Editing a nanobody against a TlpA family disulfide reductase

The target is a TlpA family protein disulfide reductase from Trueperella sp., possibly just one domain of the full protein. The site is a mostly loop-built surface around an exposed tryptophan, and the binder is a 114-residue nanobody. All structures and binding effects here come from computation, not from laboratory measurement.

Target sequence: GDAPPPEVGQPAPEFSVLDIDGNPVVLDRLDGPTWLIFNATWCSACRAETPDIQAVQDARGDEFNLVSVWVNEPRDVVQGYVDRMGLDYVHVVDSTAEIASTYRTMGVPSHYFIDSDGVLQEIYVGGLSQAQMNEKLDALN

Starting nanobody: QVQLQESGGGLVQAGGSLRLSCAASGSLPSNYAAGWYRQAPGKQREFVAISFDDVRYSAGSVKGRFTISRDNAKNTVYLQMNSLEPEDTAVYYCNVGTEPGFYWGQGTQVTVSA

Computed backbone of the complex, before any changes:
Amino acid sequence: GDAPPPEVGQPAPEFSVLDIDGNPVVLDRLDGPTWLIFNATWCSACRAETPDIQAVQDARGDEFNLVSVWVNEPRDVVQGYVDRMGLDYVHVVDSTAEIASTYRTMGVPSHYFIDSDGVLQEIYVGGLSQAQMNEKLDALN
Amino acid sequence: QVQLQESGGGLVQAGGSLRLSCAASGSLPSNYAAGWYRQAPGKQREFVAISFDDVRYSAGSVKGRFTISRDNAKNTVYLQMNSLEPEDTAVYYCNVGTEPGFYWGQGTQVTVSA
Repeated sequence: GDAPPPEVGQPAPEFSVLDIDGNPVVLDRLDGPTWLIFNATWCSACRAETPDIQAVQDARGDEFNLVSVWVNEPRDVVQGYVDRMGLDYVHVVDSTAEIASTYRTMGVPSHYFIDSDGVLQEIYVGGLSQAQMNEKLDALN
Repeated sequence: QVQLQESGGGLVQAGGSLRLSCAASGSLPSNYAAGWYRQAPGKQREFVAISFDDVRYSAGSVKGRFTISRDNAKNTVYLQMNSLEPEDTAVYYCNVGTEPGFYWGQGTQVTVSA
């Protein structure tokens, strides 16, 4: 929509959608910090970091909200990948890239780290190591 | 920067066939996703078909009738549409997803008359 481009130090652009299981995801109603990821099942860098994302979720998932947005892919393709890889965090299918457009996402993977007040604290385009993931999440607390 | 140009749309009678083409004007990496979406008047844009790696997948509403393919040597993506129905009337958009960017074509009108 008409939301301003994302900017560190400003509120993250809002969205209100259903996740892949049909549960509502309203960004500004999530309690605590949010790690928002834009990715795609065909993306090699996304695939390379996905096991580390799941490991961080397993170890620390009660400290933050993890929301993965799958850009420009149909639900059935995303569902198959999520099931095959055992990814048990929130997944949003952005099949027409509307959320990605709101976030002005230039590529995948892209990571947005949002504090508990809904303020965007970091934007990182590209793959992250597990150590980098933990470091950036620590900065949100 | 990648630019996409669709062609092959037009008016066709129900039961007929069309082949849409989407030519990319920039360099594409070997690892990209190509897809077709459509939007009928007053409706949301909807997924039609996607191709990446060895995956070829079509929406249930067009499964068995529409087939996506691509010719990487020509940087061109195709949508073969068979057994067309009036409900297939829409603007059809080509999309290419790469790690550094997502690209959309301008769309091509497909009109299926009864």

Numbering runs sequentially along each chain, not by an antibody scheme. On the target, the site covers the loop T41 to C43 and the helical S44, A45 and R47 after it, a stretch from V71 to V77, and loops at S95 to T96 and T105 to V108. Each step edits the running best, initially the starting nanobody, and is compared with it.

Step 1 changes P to L at position 100 in CDR3, where the proline only grazes the target's M106 and G107. Predicted affinity is about the same, so the edit is not kept. Leucine makes the same glancing contact, and the binder's Y37 picks up contact with the target's T96 to no evident benefit.

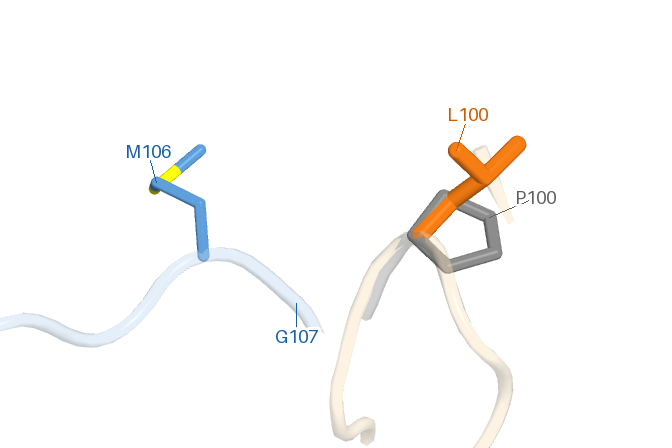
P to L at position 100 beside the target's M106 and G107, with the old side chain in gray, the new one in orange and target residues in blue. Throughout, dashed lines are the polar contacts of just the one model drawn; the description keeps to bonds found in a majority of the models.

Step 2 changes D to A at position 53 in CDR2, where the aspartate forms a salt bridge with the target's R47. This is predicted to be harmful, and the start remains the running best. No reliable bound structure emerges. Alanine cannot pair with arginine, so losing the charge pair is the likely cause.

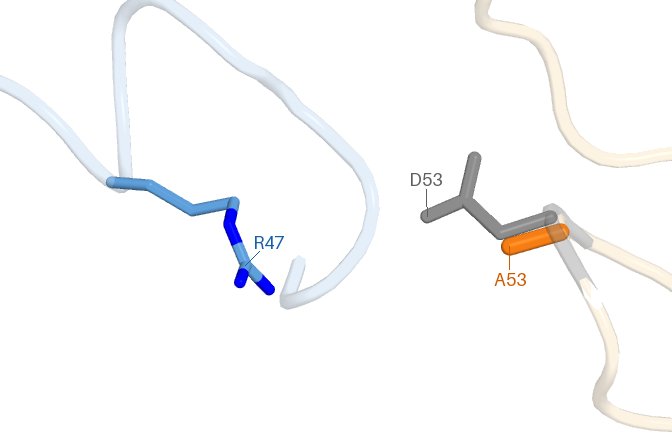
D to A at position 53, with the target's R47.

Step 3 changes G to E at position 97, a CDR3 glycine that brushes the target's W42. The variant is predicted to bind more weakly and is dropped. Its placement on the target is uncertain, but a long, charged side chain may be hard to fit so close to the tryptophan.

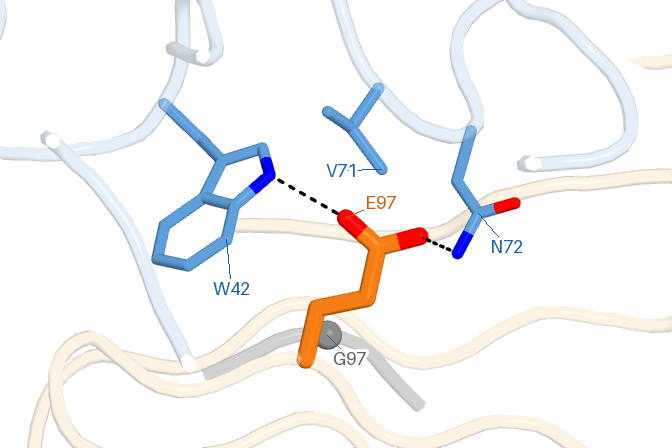
G to E at position 97, near the target's W42, V71 and N72.

Step 4 combines N to I at position 31 in CDR1 with E to D at position 99 in CDR3. The asparagine hydrogen-bonds to the target's S44 and W42 backbone. The glutamate rests against the target's C43, bonds to the S44 backbone, and pairs its own backbone with V108. Predicted affinity falls, and neither edit stays. The complex cannot be modelled with confidence. Isoleucine has no polar side-chain group and aspartate has less reach, so either could be responsible.

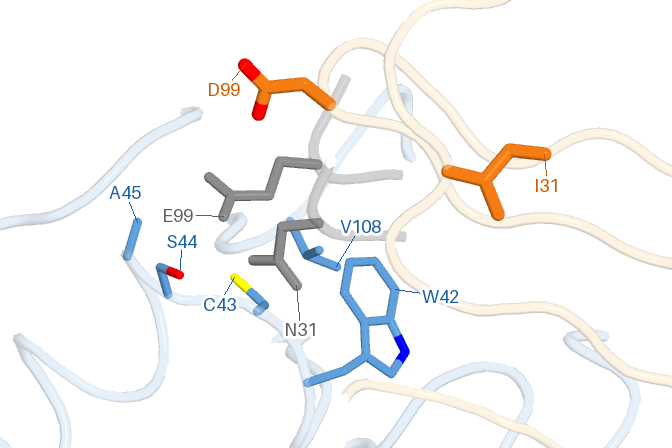
N to I at position 31 and E to D at position 99, overlaid on the earlier design's pose, with the target's W42 to A45 and V108.

Step 5 makes two CDR3 edits, G to A at position 101 and F to R at position 102. The glycine shares a backbone hydrogen bond with the target's M106, and the phenylalanine lies against W42, V71, G107 and V108. The result is expected to be a weaker binder and is set aside. It has no dependable binding geometry. Putting a charge into that greasy patch is a plausible cause, though the edits are not separated.

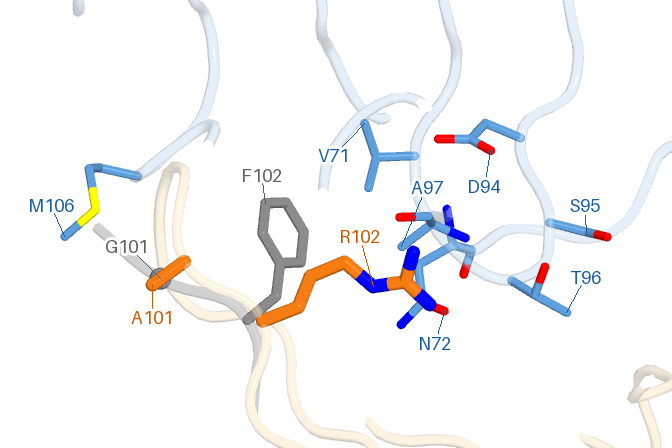
G to A at position 101 and F to R at position 102, overlaid on the earlier design's pose, with the target's V71, N72, D94 to A97 and M106.

Step 6 pairs Y to N at position 32 in CDR1 with Y to H at position 57 in CDR2. The first tyrosine has no consistent target contact, while the second sits against the target's P74, D76 and V77 and hydrogen-bonds to D76. Together the edits are predicted to be helpful, and both enter the running best. Histidine, a smaller polar ring, keeps the tyrosine's contacts, and the new asparagine just reaches W42. The binder's N31 adds a bond to the target's S44 backbone, while its Y37 stops leaning on N72. A better-seated CDR1 might explain the gain, but neither edit can be credited alone.

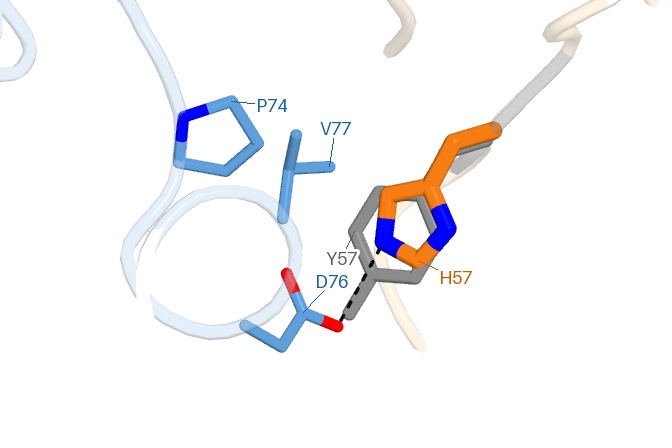
Y to H at position 57, with the target's P74, D76 and V77.

Step 7 tries P to L at position 100 in this new background, where the proline still only skims the target's M106 and G107. The variant is predicted to bind far more tightly and becomes the running best. Leucine touches those residues just as lightly, so the contacts do not explain the gain. Releasing proline's backbone constraint may matter only alongside the step 6 edits.

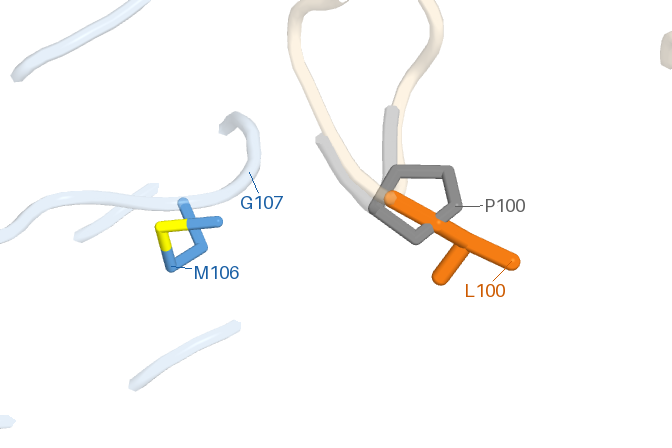
P to L at position 100, next to the target's M106 and G107.

Step 8 changes G to S at position 97, where the glycine has only faint contact with the target's W42. Predicted affinity rises, and the serine is carried forward. It settles against W42 and hydrogen-bonds to the target's N72, while the binder's N95 gives up its bond to that residue. The binder's F102 trades contact with W42 and N72 for T105, its N31 now rests on W42, and its framework R45 meets the target's T96. Serine seems small enough to fit while offering N72 a polar partner.

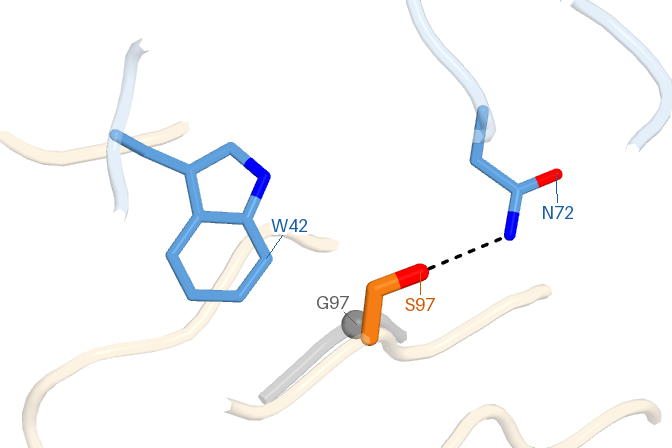
G to S at position 97, with the target's W42 and N72.

Step 9 combines N to S at position 31 with L to W at position 100. The asparagine lies against the target's W42 and bonds to the W42 backbone and to S44 through both backbone and side chain. The leucine grazes M106 and G107. This pair is predicted to be harmful and is not adopted. Serine keeps only a bond to S44, and tryptophan gains no contact for its bulk. The thinner network at 31 may be the cost, although the tryptophan could contribute.

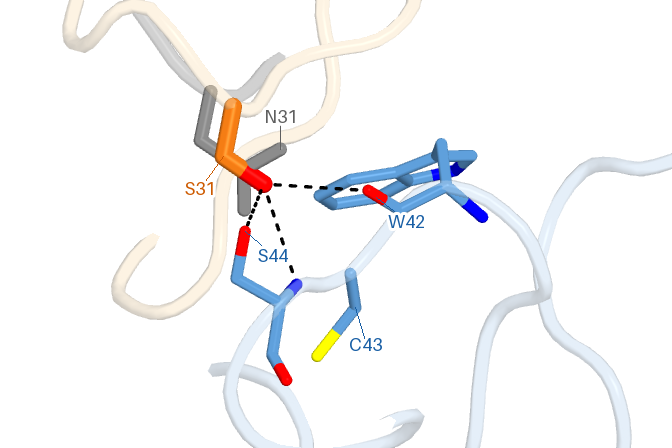
N to S at position 31, with the target's W42, C43 and S44.

Step 10 makes N to S at position 31 together with E to S at position 99. The asparagine engages the target's W42 and S44, while the glutamate contacts C43 and bonds to the backbones of S44, A45 and V108. Predicted affinity falls sharply, leaving the running best unchanged. The serine at 31 holds only the W42 backbone, the one at 99 keeps only the backbone pairing with V108, and the binder's R45 leaves T96. Exposed backbone NH groups at the start of a helix welcome a carboxylate, and serine is probably too short to take over that role.

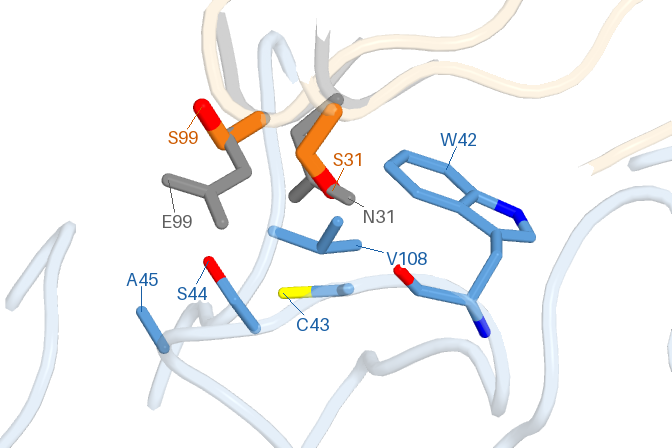
N to S at position 31 and E to S at position 99, with the target's W42 to A45 and V108.

Step 11 changes S to I at position 97, where serine touches the target's W42 and bonds to N72. The variant is expected to be a much weaker binder, so serine stays. No trustworthy complex is obtained. As with glutamate, crowding is a likely reason, and isoleucine also lacks the hydroxyl.

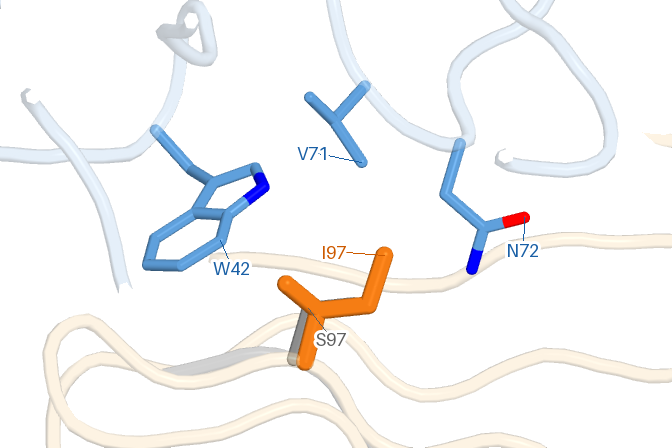
S to I at position 97, near the target's W42, V71 and N72.

Step 12 pairs S to A at position 97 with L to D at position 100. The serine contacts the target's W42 and N72, and the leucine brushes M106 and G107. The combination is predicted to be very harmful and is discarded. Alanine still rests on W42 but loses the N72 bond, which the binder's N95 takes back. Aspartate remains in light contact with M106 and G107. The missing hydroxyl, a charge beside nonpolar residues, or both could be at fault.

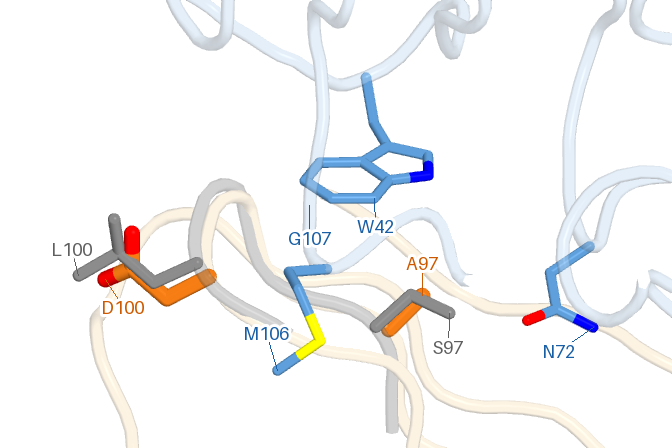
S to A at position 97 and L to D at position 100, with the target's W42, N72, M106 and G107.

Step 13 changes F to Y at position 102, whose ring nestles against the target's V71, T105, G107 and V108. Predicted affinity falls a long way, and phenylalanine is retained. Tyrosine keeps V71 and G107 but loses T105 and V108, and the binder's R45 again loses T96. The patch appears too snug or too nonpolar for an added hydroxyl.

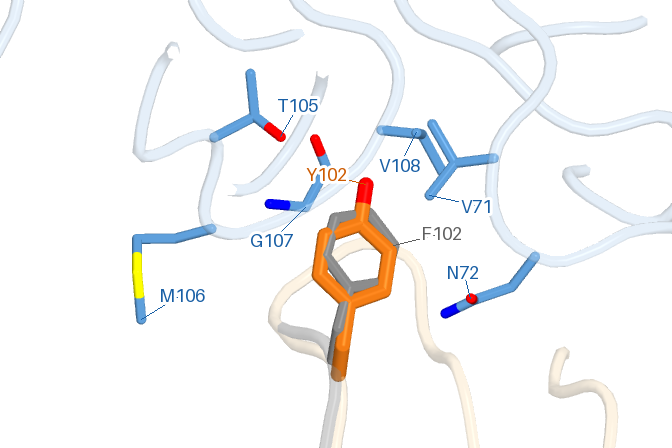
F to Y at position 102, with the target's V71, N72 and T105 to V108.

Step 14 combines D to I at position 53 with F to Y at position 102. The aspartate pairs with the target's R47, and the phenylalanine covers V71, T105, G107 and V108. This variant is predicted to bind far more weakly and is not kept. Its bound arrangement is uncertain. Tyrosine alone is already costly, and removing the salt bridge probably adds to the damage.

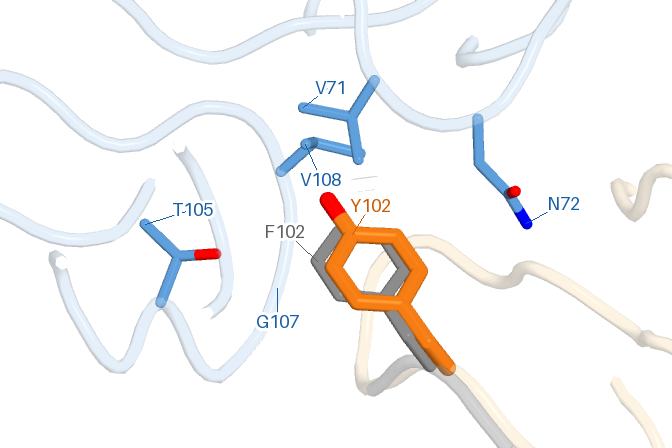
F to Y at position 102, with the target's V71, N72, T105, G107 and V108.

Step 15 makes H to N at position 57 and S to Y at position 97. The histidine lies on the target's P74, D76 and V77 and bonds to D76, while the serine engages W42 and N72. A much weaker binder is expected, so both edits are dropped. The modelling finds no convincing placement. Tyrosine fits the pattern of large residues faring badly at 97, but losing the ring at 57 may also matter.

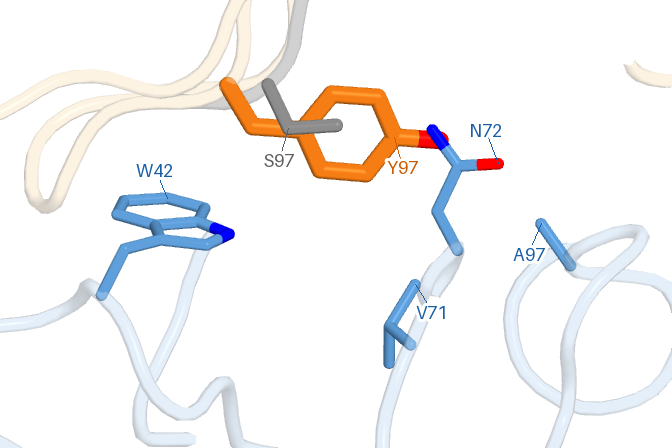
S to Y at position 97, near the target's W42, V71, N72 and A97.

Step 16 changes G to Q at position 101, where glycine pairs backbone to backbone with the target's M106. The edit is predicted to be harmless but no improvement, so the running best stands. Glutamine preserves that bond and leans on M106, and the binder's F102 gains a backbone bond to M106 too. The position seems to work mainly through its main chain. Its tolerance of glutamine also points toward arginine as the problem in step 5.

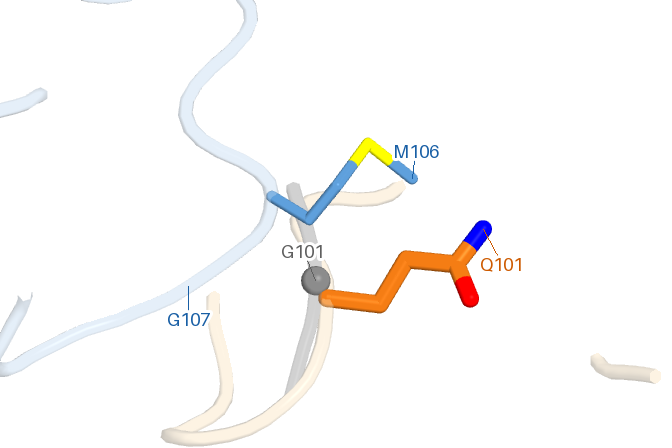
G to Q at position 101, with the target's M106 and G107.

Step 17 changes F to T at position 102, replacing the ring that sits on the target's V71, T105, G107 and V108. Predicted affinity falls steeply, and the edit is rejected. Threonine only skims N72. The binder's N95 regains its bond to N72, but its N31 loses a bond to S44 and its H57 loses the bond to D76. These distant losses suggest that the ring helps seat the whole nanobody.

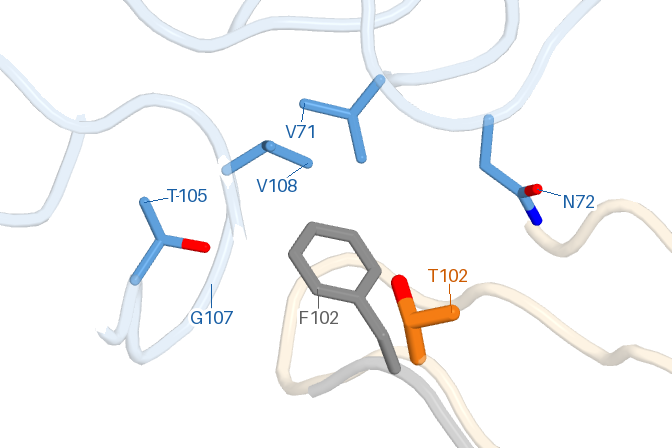
F to T at position 102, with the target's V71, N72, T105, G107 and V108.

Step 18 changes L to V at position 100, where leucine lightly touches the target's M106 and G107. Predicted affinity is essentially unchanged, and leucine stays. Valine makes the same slight contact, suggesting that either aliphatic side chain will do.

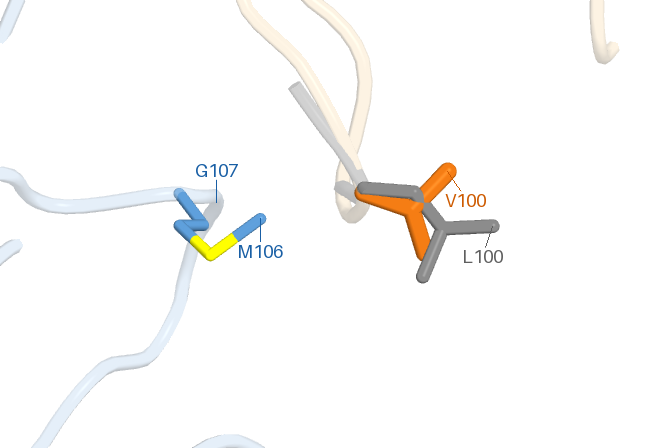
L to V at position 100, beside the target's M106 and G107.

The overall best is the design from step 8, carrying Y to N at position 32, Y to H at position 57, G to S at position 97 and P to L at position 100. It is predicted to bind far more tightly than the start, with a confidently modelled interface.

Final nanobody: QVQLQESGGGLVQAGGSLRLSCAASGSLPSNNAAGWYRQAPGKQREFVAISFDDVRHSAGSVKGRFTISRDNAKNTVYLQMNSLEPEDTAVYYCNVSTELGFYWGQGTQVTVSA

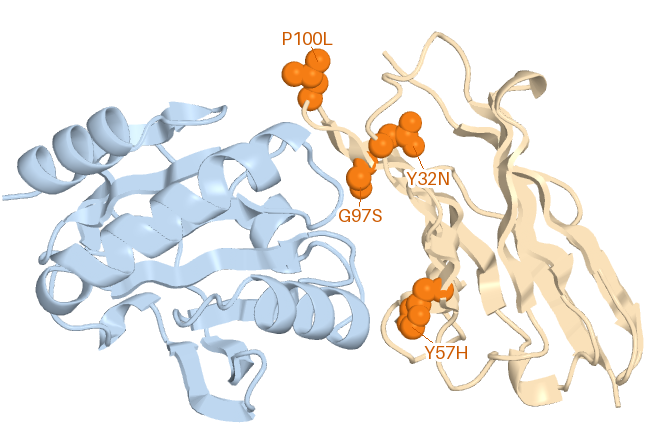
The whole final complex, with the target in pale blue, the binder in pale orange and side chains that differ from the start as orange spheres.

The predictions favor a binder with phenylalanine at 102 on the target's V71, T105, G107 and V108, a small hydroxyl side chain at 97 between W42 and N72, and an aspartate at 53 facing R47. They also favor keeping asparagine at 31 and glutamate at 99 to hydrogen-bond around the target's W42 to A45, though these are only edited in combinations. A polar ring at 57 suits the target's P74, D76 and V77, with histidine and the asparagine at 32 supported only as a pair. In that background, leucine or valine suits 100, while 101 takes glycine or glutamine with its backbone bond to M106 intact. The binder's A33, Y37, R45, F47, I50 and F52 add contacts but are untested. What the predictions disfavor is bulk at 97, a polar or smaller replacement at 102, losing the charge at 53, and shortening the side chains at 31 and 99 together.